A site that combines exposed hydrocarbon with charged side chains poses a double problem: a binder must cover the nonpolar surface closely while offering partners to the charges around it. The target here, an anti-anti-sigma factor from Nocardioidaceae (possibly a single domain of the protein), presented such a site, a largely helical surface of leucine, alanine and valine bordered by arginines.

Target sequence: MRTPAHVLLHDEAVVTLTEADVAEGTAELRWQLRDLVLSGVRRIVVDVAAIDRLPSTTLAALLSAHRACRARGGGVRIRNPNRATLDLLRHTGLHRVFAVEPAPAATDR

Starting 68-residue minibinder: SEAMRAALEALLEWADHPNSREHRRAFERAARRFRAAGGKIELPDLSDGPITDEQFDAILDQILSNLQ

Co-folded model of the target and the binder:
């Protein structure tokens, strides 16, 4: 039995990524996320606490899902990013696209 | 890089307004700047019509592959 780490709370789902999920390539992840959107989910929380370095292909899959959620008035949120993930989001400007939980420490002066 | 961030931003704005010629043109400008700055991206002929899911994914994958 697949153990998808997602919980439906009305129109929101939580997906927990593991290093194994990421290592298997993005095809399964893309199908999983698309299936959630087709089932009526508008907001997806992706928990990345277990991910040491988020691959660019995984980031692309999350943005594709974000676009699908945006079409329904929602979006994707990134939960528990480590420093490397936060740096990646800043370098791409995607820290302004994804909501992040917990909010990263601001360095605005 | 600044050019990469601008290209991603323009792509996402165009995706939110898929029938907007102005957003398409803004993306085309940002993509040309990205390429001029050394970014590796092959732009297909972006004829009339809204950006498709396949075009969005292909463009996105190309831009993000530059994060090496």

The binder met the target with its first and third helices. Its Leu8, Leu12, Leu60, Leu64 and Leu67 supplied nonpolar contacts, while its Asp16, Asp53 and Asp61 paired with target Arg70, Arg67 and Arg30, respectively. Each step made a substitution in the template, the best design up to that point, and was judged against it. All structures and binding effects described here were computed, not measured.

## Step 1: Asp61→Glu

Asp61→Glu, in the binder's third helix, was predicted to leave the stability of the complex essentially unchanged. Glutamate kept the salt bridge that aspartate had made with target Arg30, although binder Leu12 lost its packing against target Leu63. The flexible arginine could apparently accommodate a carboxylate at either length. The template kept Asp61.

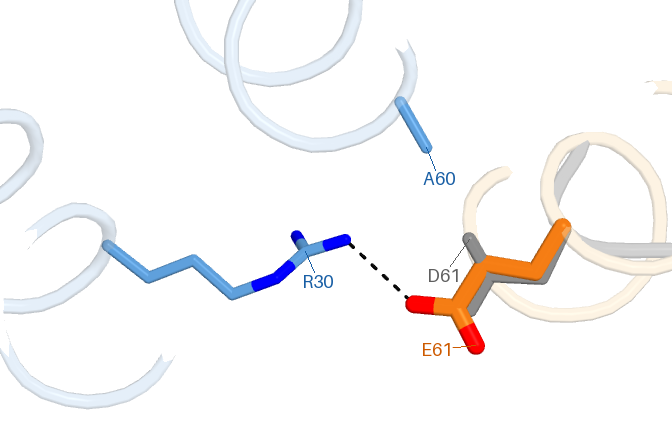
Asp61→Glu beside target Arg30 and Ala60, with the old side chain in gray, the new one in orange and target residues in blue. Throughout, dashed lines are the polar contacts of just the one model drawn; only those that persist from model to model count as bonds in the text.

## Step 2: Leu64→Ser

Leu64→Ser was predicted to destabilize the complex severely. Leucine, on the third helix, had rested against target Leu59 and Ala60, whereas serine only grazed target Ser56 and Ala60. Binder Leu67 also lost contact with target Leu88, and a new hydrogen bond from the backbone of binder Ile51 to target Arg67 did not compensate. A small polar side chain probably left this nonpolar patch poorly covered, and Leu64 stayed.

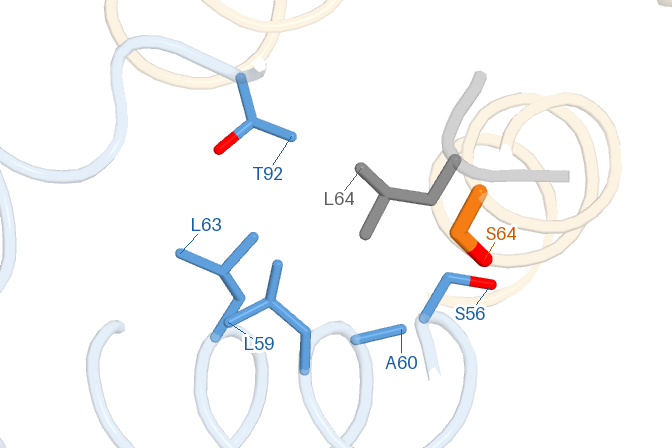
Leu64→Ser with target Ser56, Leu59, Ala60, Leu63 and Thr92.

## Step 3: Glu9→Gln

For Glu9→Gln, in the first helix, the prediction was no appreciable change in stability. Glutamate had only brushed target Arg96, and the neutral amide found no lasting partner. A charge so loosely engaged seemed to contribute little, and the substitution was not adopted.

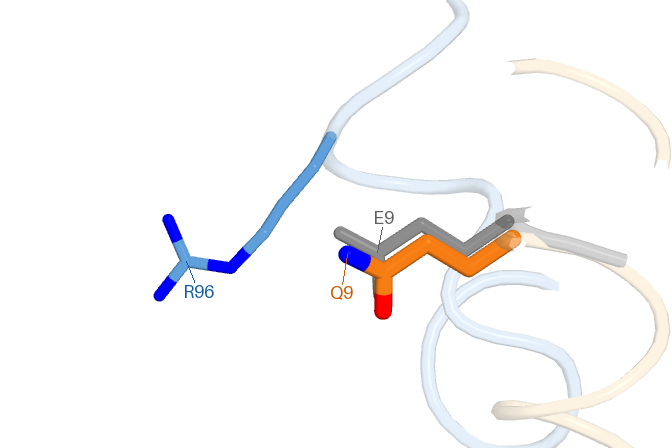
Glu9→Gln near target Arg96.

## Step 4: Ala15→Gly

Ala15→Gly was predicted to stabilize the complex. Alanine, in the first helix, had packed against target Arg67; with glycine, the backbone formed a hydrogen bond to that arginine instead. Glycine usually costs a helix some stability, but removing the methyl group may have let the guanidinium group reach the main chain. The design with Gly15 became the template.

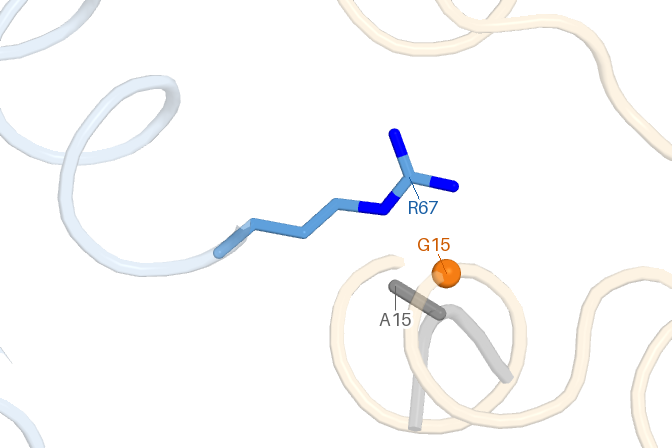
Ala15→Gly beside target Arg67.

## Step 5: Met4→Ala

A large destabilization was predicted for Met4→Ala. Methionine, early in the first helix, had made only glancing contact with target Thr92, and alanine made none that persisted. The losses spread further: binder Arg5, Leu12 and Leu67 no longer packed against target Gly93, Val97 and Leu88, respectively, although binder Glu9 gained a salt bridge to target Arg96. This suggested that bulk at position 4 helped to position other interface residues. Alanine was not carried forward.

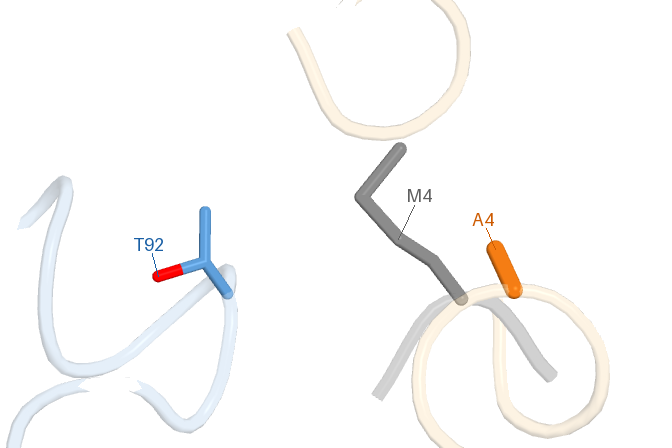
Met4→Ala near target Thr92.

## Step 6: Arg5→Tyr

Arg5→Tyr, also in the first helix, was predicted to destabilize the complex. Arginine had hydrogen-bonded to the backbone of target His91 and lain along His91, Thr92 and Gly93. Tyrosine packed against target Thr92, Gly93 and Arg96 but gave up His91, while binder Leu8 shifted from target Thr92 to Leu94. A rigid ring may have followed this helix end and loop less well than a flexible polar chain. Arg5 remained.

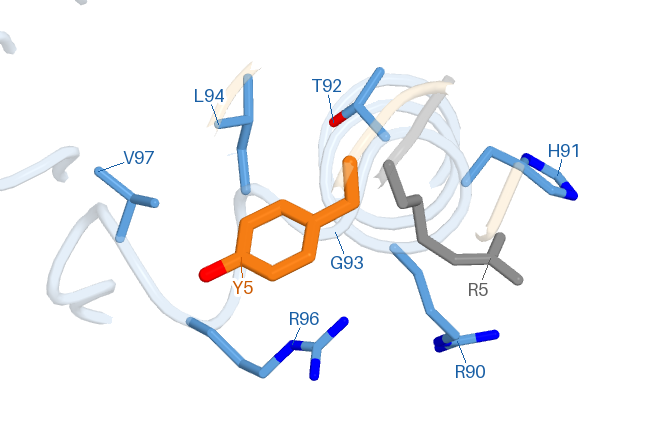
Arg5→Tyr with target His91, Thr92, Gly93, Arg96 and their neighbors.

## Step 7: Asp53→Leu

With Asp53→Leu, the complex was predicted to be strongly destabilized. Aspartate, on the third helix, had formed a salt bridge with target Arg67, which leucine scarcely reached. The two side chains branch alike, but leucine offers neither a negative charge nor a hydrogen-bond acceptor, so the lost ion pair was the likely cause. The template retained Asp53.

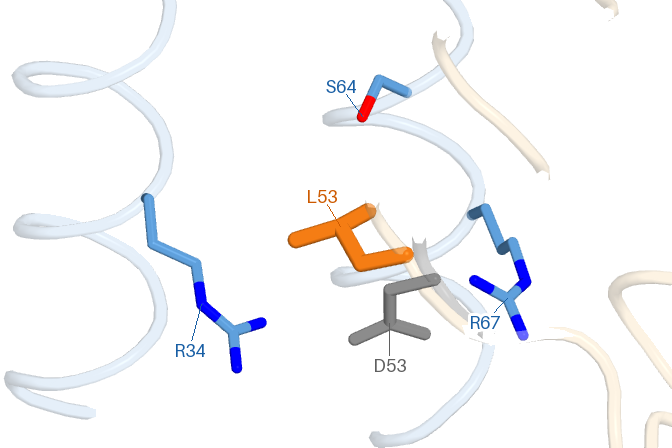
Asp53→Leu with target Arg34, Ser64 and Arg67.

## Step 8: Leu60→Phe

Leu60→Phe was predicted to destabilize the complex greatly. At this third-helix position, phenylalanine kept leucine's contacts with target Ala60 and Leu63 and added Leu94. Binder Leu12, Phe56 and Leu64 gained packing too, but binder Arg5 lost target Thr92, and binder Leu67 lost both Leu88 and Thr92. The larger ring probably disturbed how the helices sat on the target, at a cost that the added contacts could not repay. Leu60 was kept.

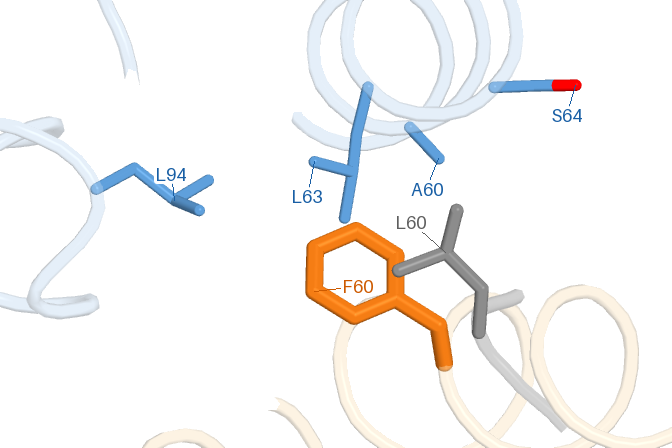
Leu60→Phe among target Ala60, Leu63, Ser64 and Leu94.

## Step 9: Ser1→Val

The prediction for Ser1→Val, at the binder's amino terminus, was a major destabilization. Serine had lightly touched target His91, and valine packed against it more fully, so the contacts did not explain the result. Serine can cap the start of a helix where valine cannot, but that was only a possible reason. The template was unchanged.

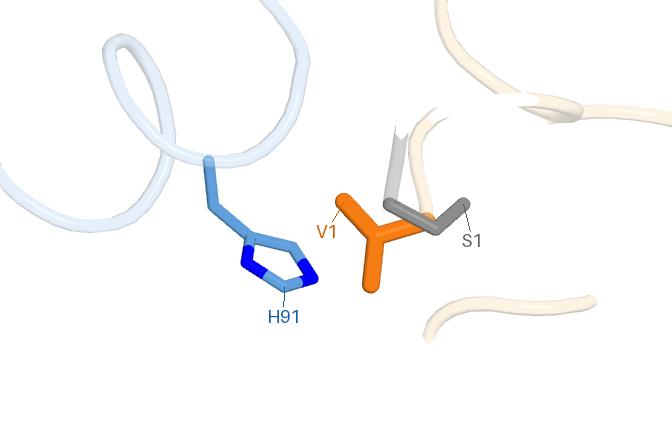
Ser1→Val beside target His91.

## Step 10: Leu12→Val

Leu12→Val was predicted to neither stabilize nor destabilize the complex noticeably. From the first helix, valine packed against target Leu63 and Val97 just as leucine had. In this template the shorter side chain apparently covered enough of the nonpolar surface, but it offered no advantage, and Leu12 stayed.

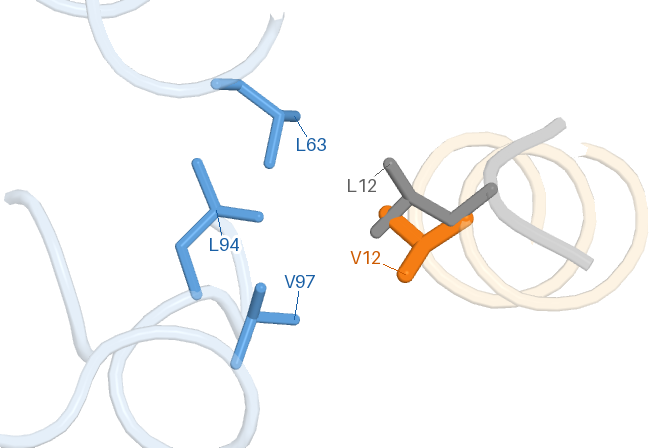
Leu12→Val with target Leu63, Leu94 and Val97.

## Step 11: Phe56→Leu

Destabilization was predicted for Phe56→Leu, in the third helix. Leucine still packed against target Arg67, as phenylalanine had, but binder Gly15 lost its backbone hydrogen bond to that arginine, and binder Leu12 lost target Val97. An aromatic face can support a guanidinium group through stacking and cation–π attraction, so the ring may have held Arg67 in place for its other partners. Phe56 was retained.

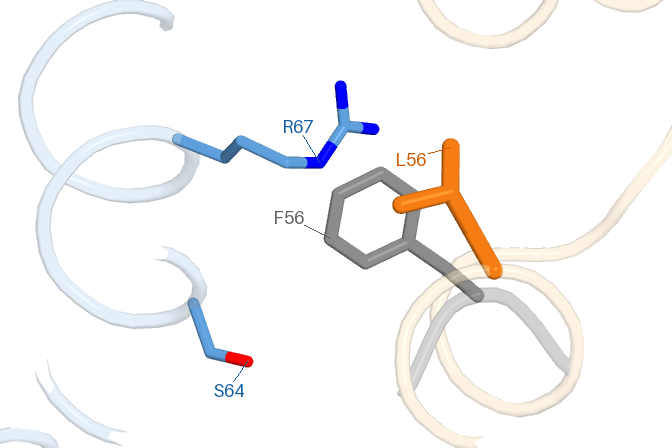
Phe56→Leu beside target Ser64 and Arg67.

## Step 12: Met4→Leu

Met4→Leu was predicted to stabilize the complex. Like methionine, leucine only skimmed target Thr92, while nearby binder Leu8 moved from Thr92 to target Leu94. That shift had also accompanied the unfavorable Arg5→Tyr, so it could not explain the gain alone. Leucine preserved the nonpolar bulk that alanine had lacked and, being less flexible than methionine, may have seated the first helix better. The new template carried Met4→Leu/Ala15→Gly.

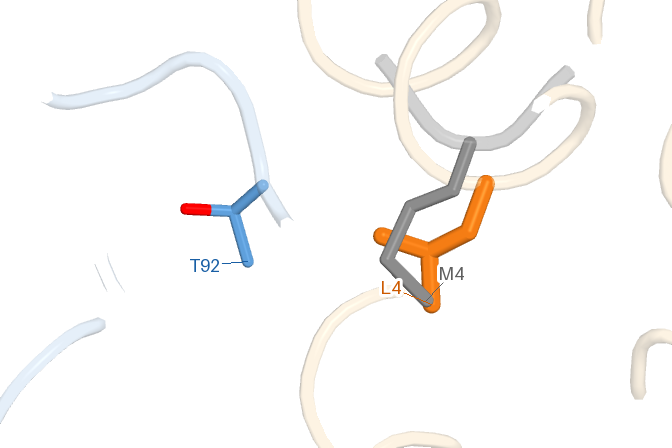
Met4→Leu near target Thr92.

## Step 13: Phe56→Val

The complex was predicted to be destabilized by Phe56→Val. Valine maintained packing against target Arg67, and binder Leu12 now reached that residue too, but the Gly15 hydrogen bond again disappeared, and binder Leu60 lost target Ala60. Both aliphatic replacements had therefore touched the arginine without preserving its bond to the binder's backbone, which supported an organizing role for the ring. Phe56 stayed in the template.

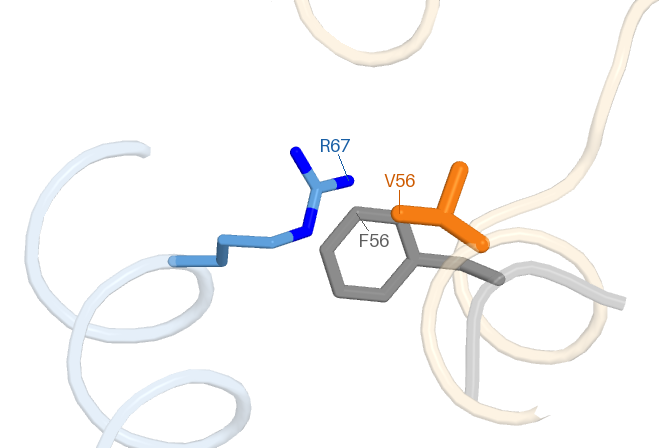
Phe56→Val beside target Arg67.

## Step 14: Leu60→Ala

Leu60→Ala was predicted to destabilize the complex. Alanine made only faint contact with target Ala60 and Leu63, where leucine had packed, and a new contact between binder Phe56 and target Leu63 did not make up the difference. Together with the phenylalanine result, this suggested a space of fairly definite size, underfilled by a methyl group and crowded by a ring. Leucine remained.

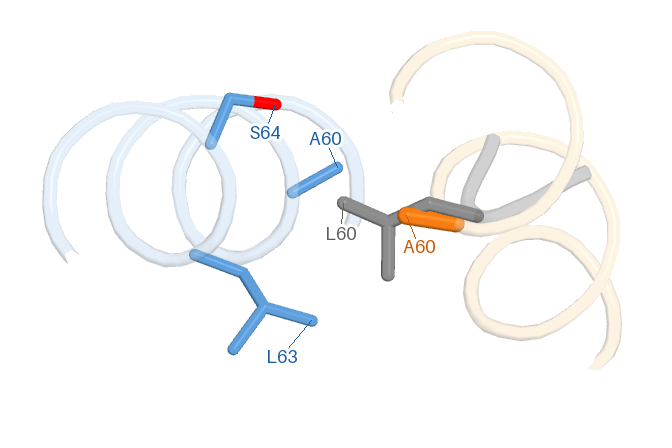
Leu60→Ala with target Ala60, Leu63 and Ser64.

## Step 15: Glu2→Arg

Glu2→Arg, near the start of the first helix, had a negligible predicted effect on stability. Neither side chain made lasting contact with the target, which probably explained why even a reversal of charge was tolerated. The template kept Glu2.

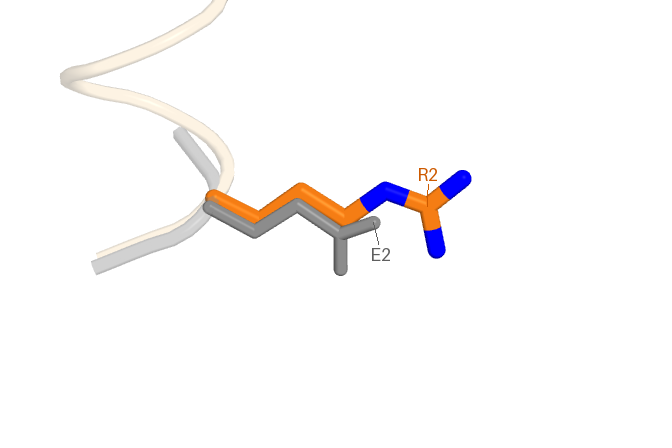
Glu2→Arg, with no target residue near enough to be drawn.

## Step 16: Leu12→Val

Leu12→Val, now made in the template containing Leu4, was predicted to destabilize the complex. Both side chains packed against target Leu63, and, unlike in step 10, neither packed against Val97. With valine, binder Leu8 slipped from target Leu94 back to Thr92, reversing the shift that had accompanied Met4→Leu. The arrangement favored by Leu4 may have depended on the longer side chain at position 12, so that a substitution neutral in one background became costly in another. Leu12 was kept.

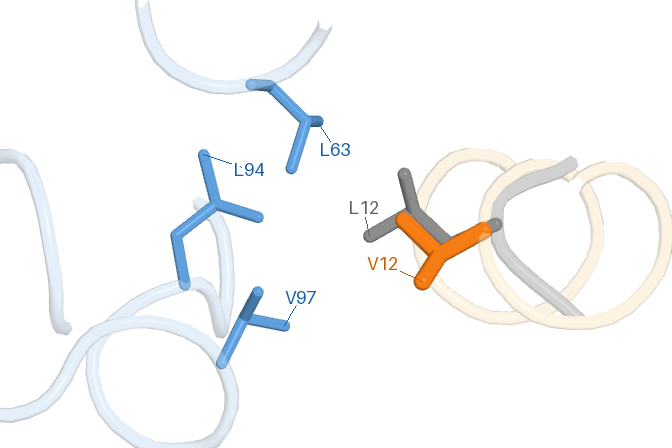
Leu12→Val in the Leu4 template, with target Leu63, Leu94 and Val97.

## Step 17: Arg5→Gln

Predicted stability stayed about level with Arg5→Gln. In this template, arginine packed against target Thr92 and Gly93 but no longer bonded to His91. Glutamine kept that packing and restored both contact with target His91 and the hydrogen bond to its backbone, without any clear benefit. A flexible polar side chain thus seemed sufficient, with neither the positive charge nor that hydrogen bond essential. Arg5 was left in place.

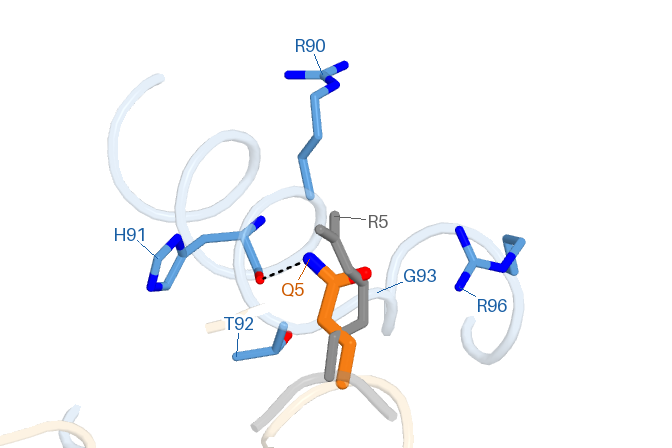
Arg5→Gln with target Arg90, His91, Thr92, Gly93 and Arg96.

## What the target asked of a binder

The best design overall carried Met4→Leu/Ala15→Gly. It was predicted to form a much more stable complex than the starting design, and its interface was modelled with confidence.

Final sequence: SEALRAALEALLEWGDHPNSREHRRAFERAARRFRAAGGKIELPDLSDGPITDEQFDAILDQILSNLQ

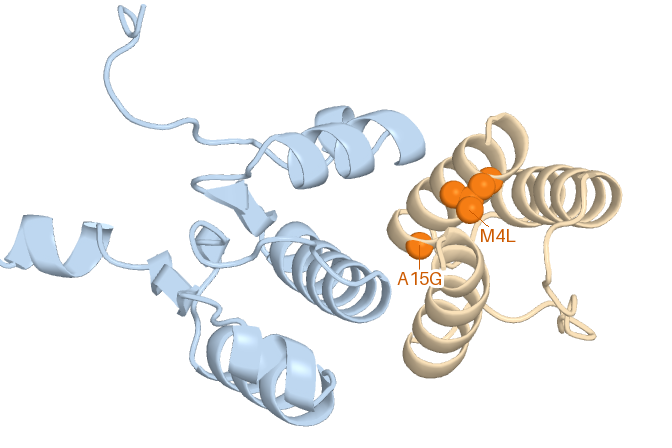
The final complex, with the target in pale blue, the binder in pale orange and the substituted positions, Leu4 and Gly15, as orange spheres.

The predictions favored a nonpolar center of well-fitted leucines: binder Leu60 against target Ala60 and Leu63, Leu64 against Leu59 and Ala60, and Leu12 against Leu63. Binder Leu8 and Leu67, which were never varied, extended this surface to target Leu94 and Thr92. Leucine was also preferred at binder position 4, despite little direct contact.

At the polar border, they favored surrounding target Arg67 with a carboxylate at binder position 53, an aromatic ring at 56 and an accessible glycine backbone at 15. Either acid served at binder position 61, opposite target Arg30, and either arginine or glutamine at position 5. Binder Asp16 and Asp57 kept their bonds to target Arg70 and Ser64 but went untested, while positions 2 and 9 tolerated the changes in charge that were tried.

The predictions argued against shrinking binder positions 4, 60 or 64, shortening Leu12 once Leu4 was present, and placing an aromatic ring at 5 or 60. They also disfavored aliphatic replacements for Asp53 or Phe56, and valine at the amino terminus.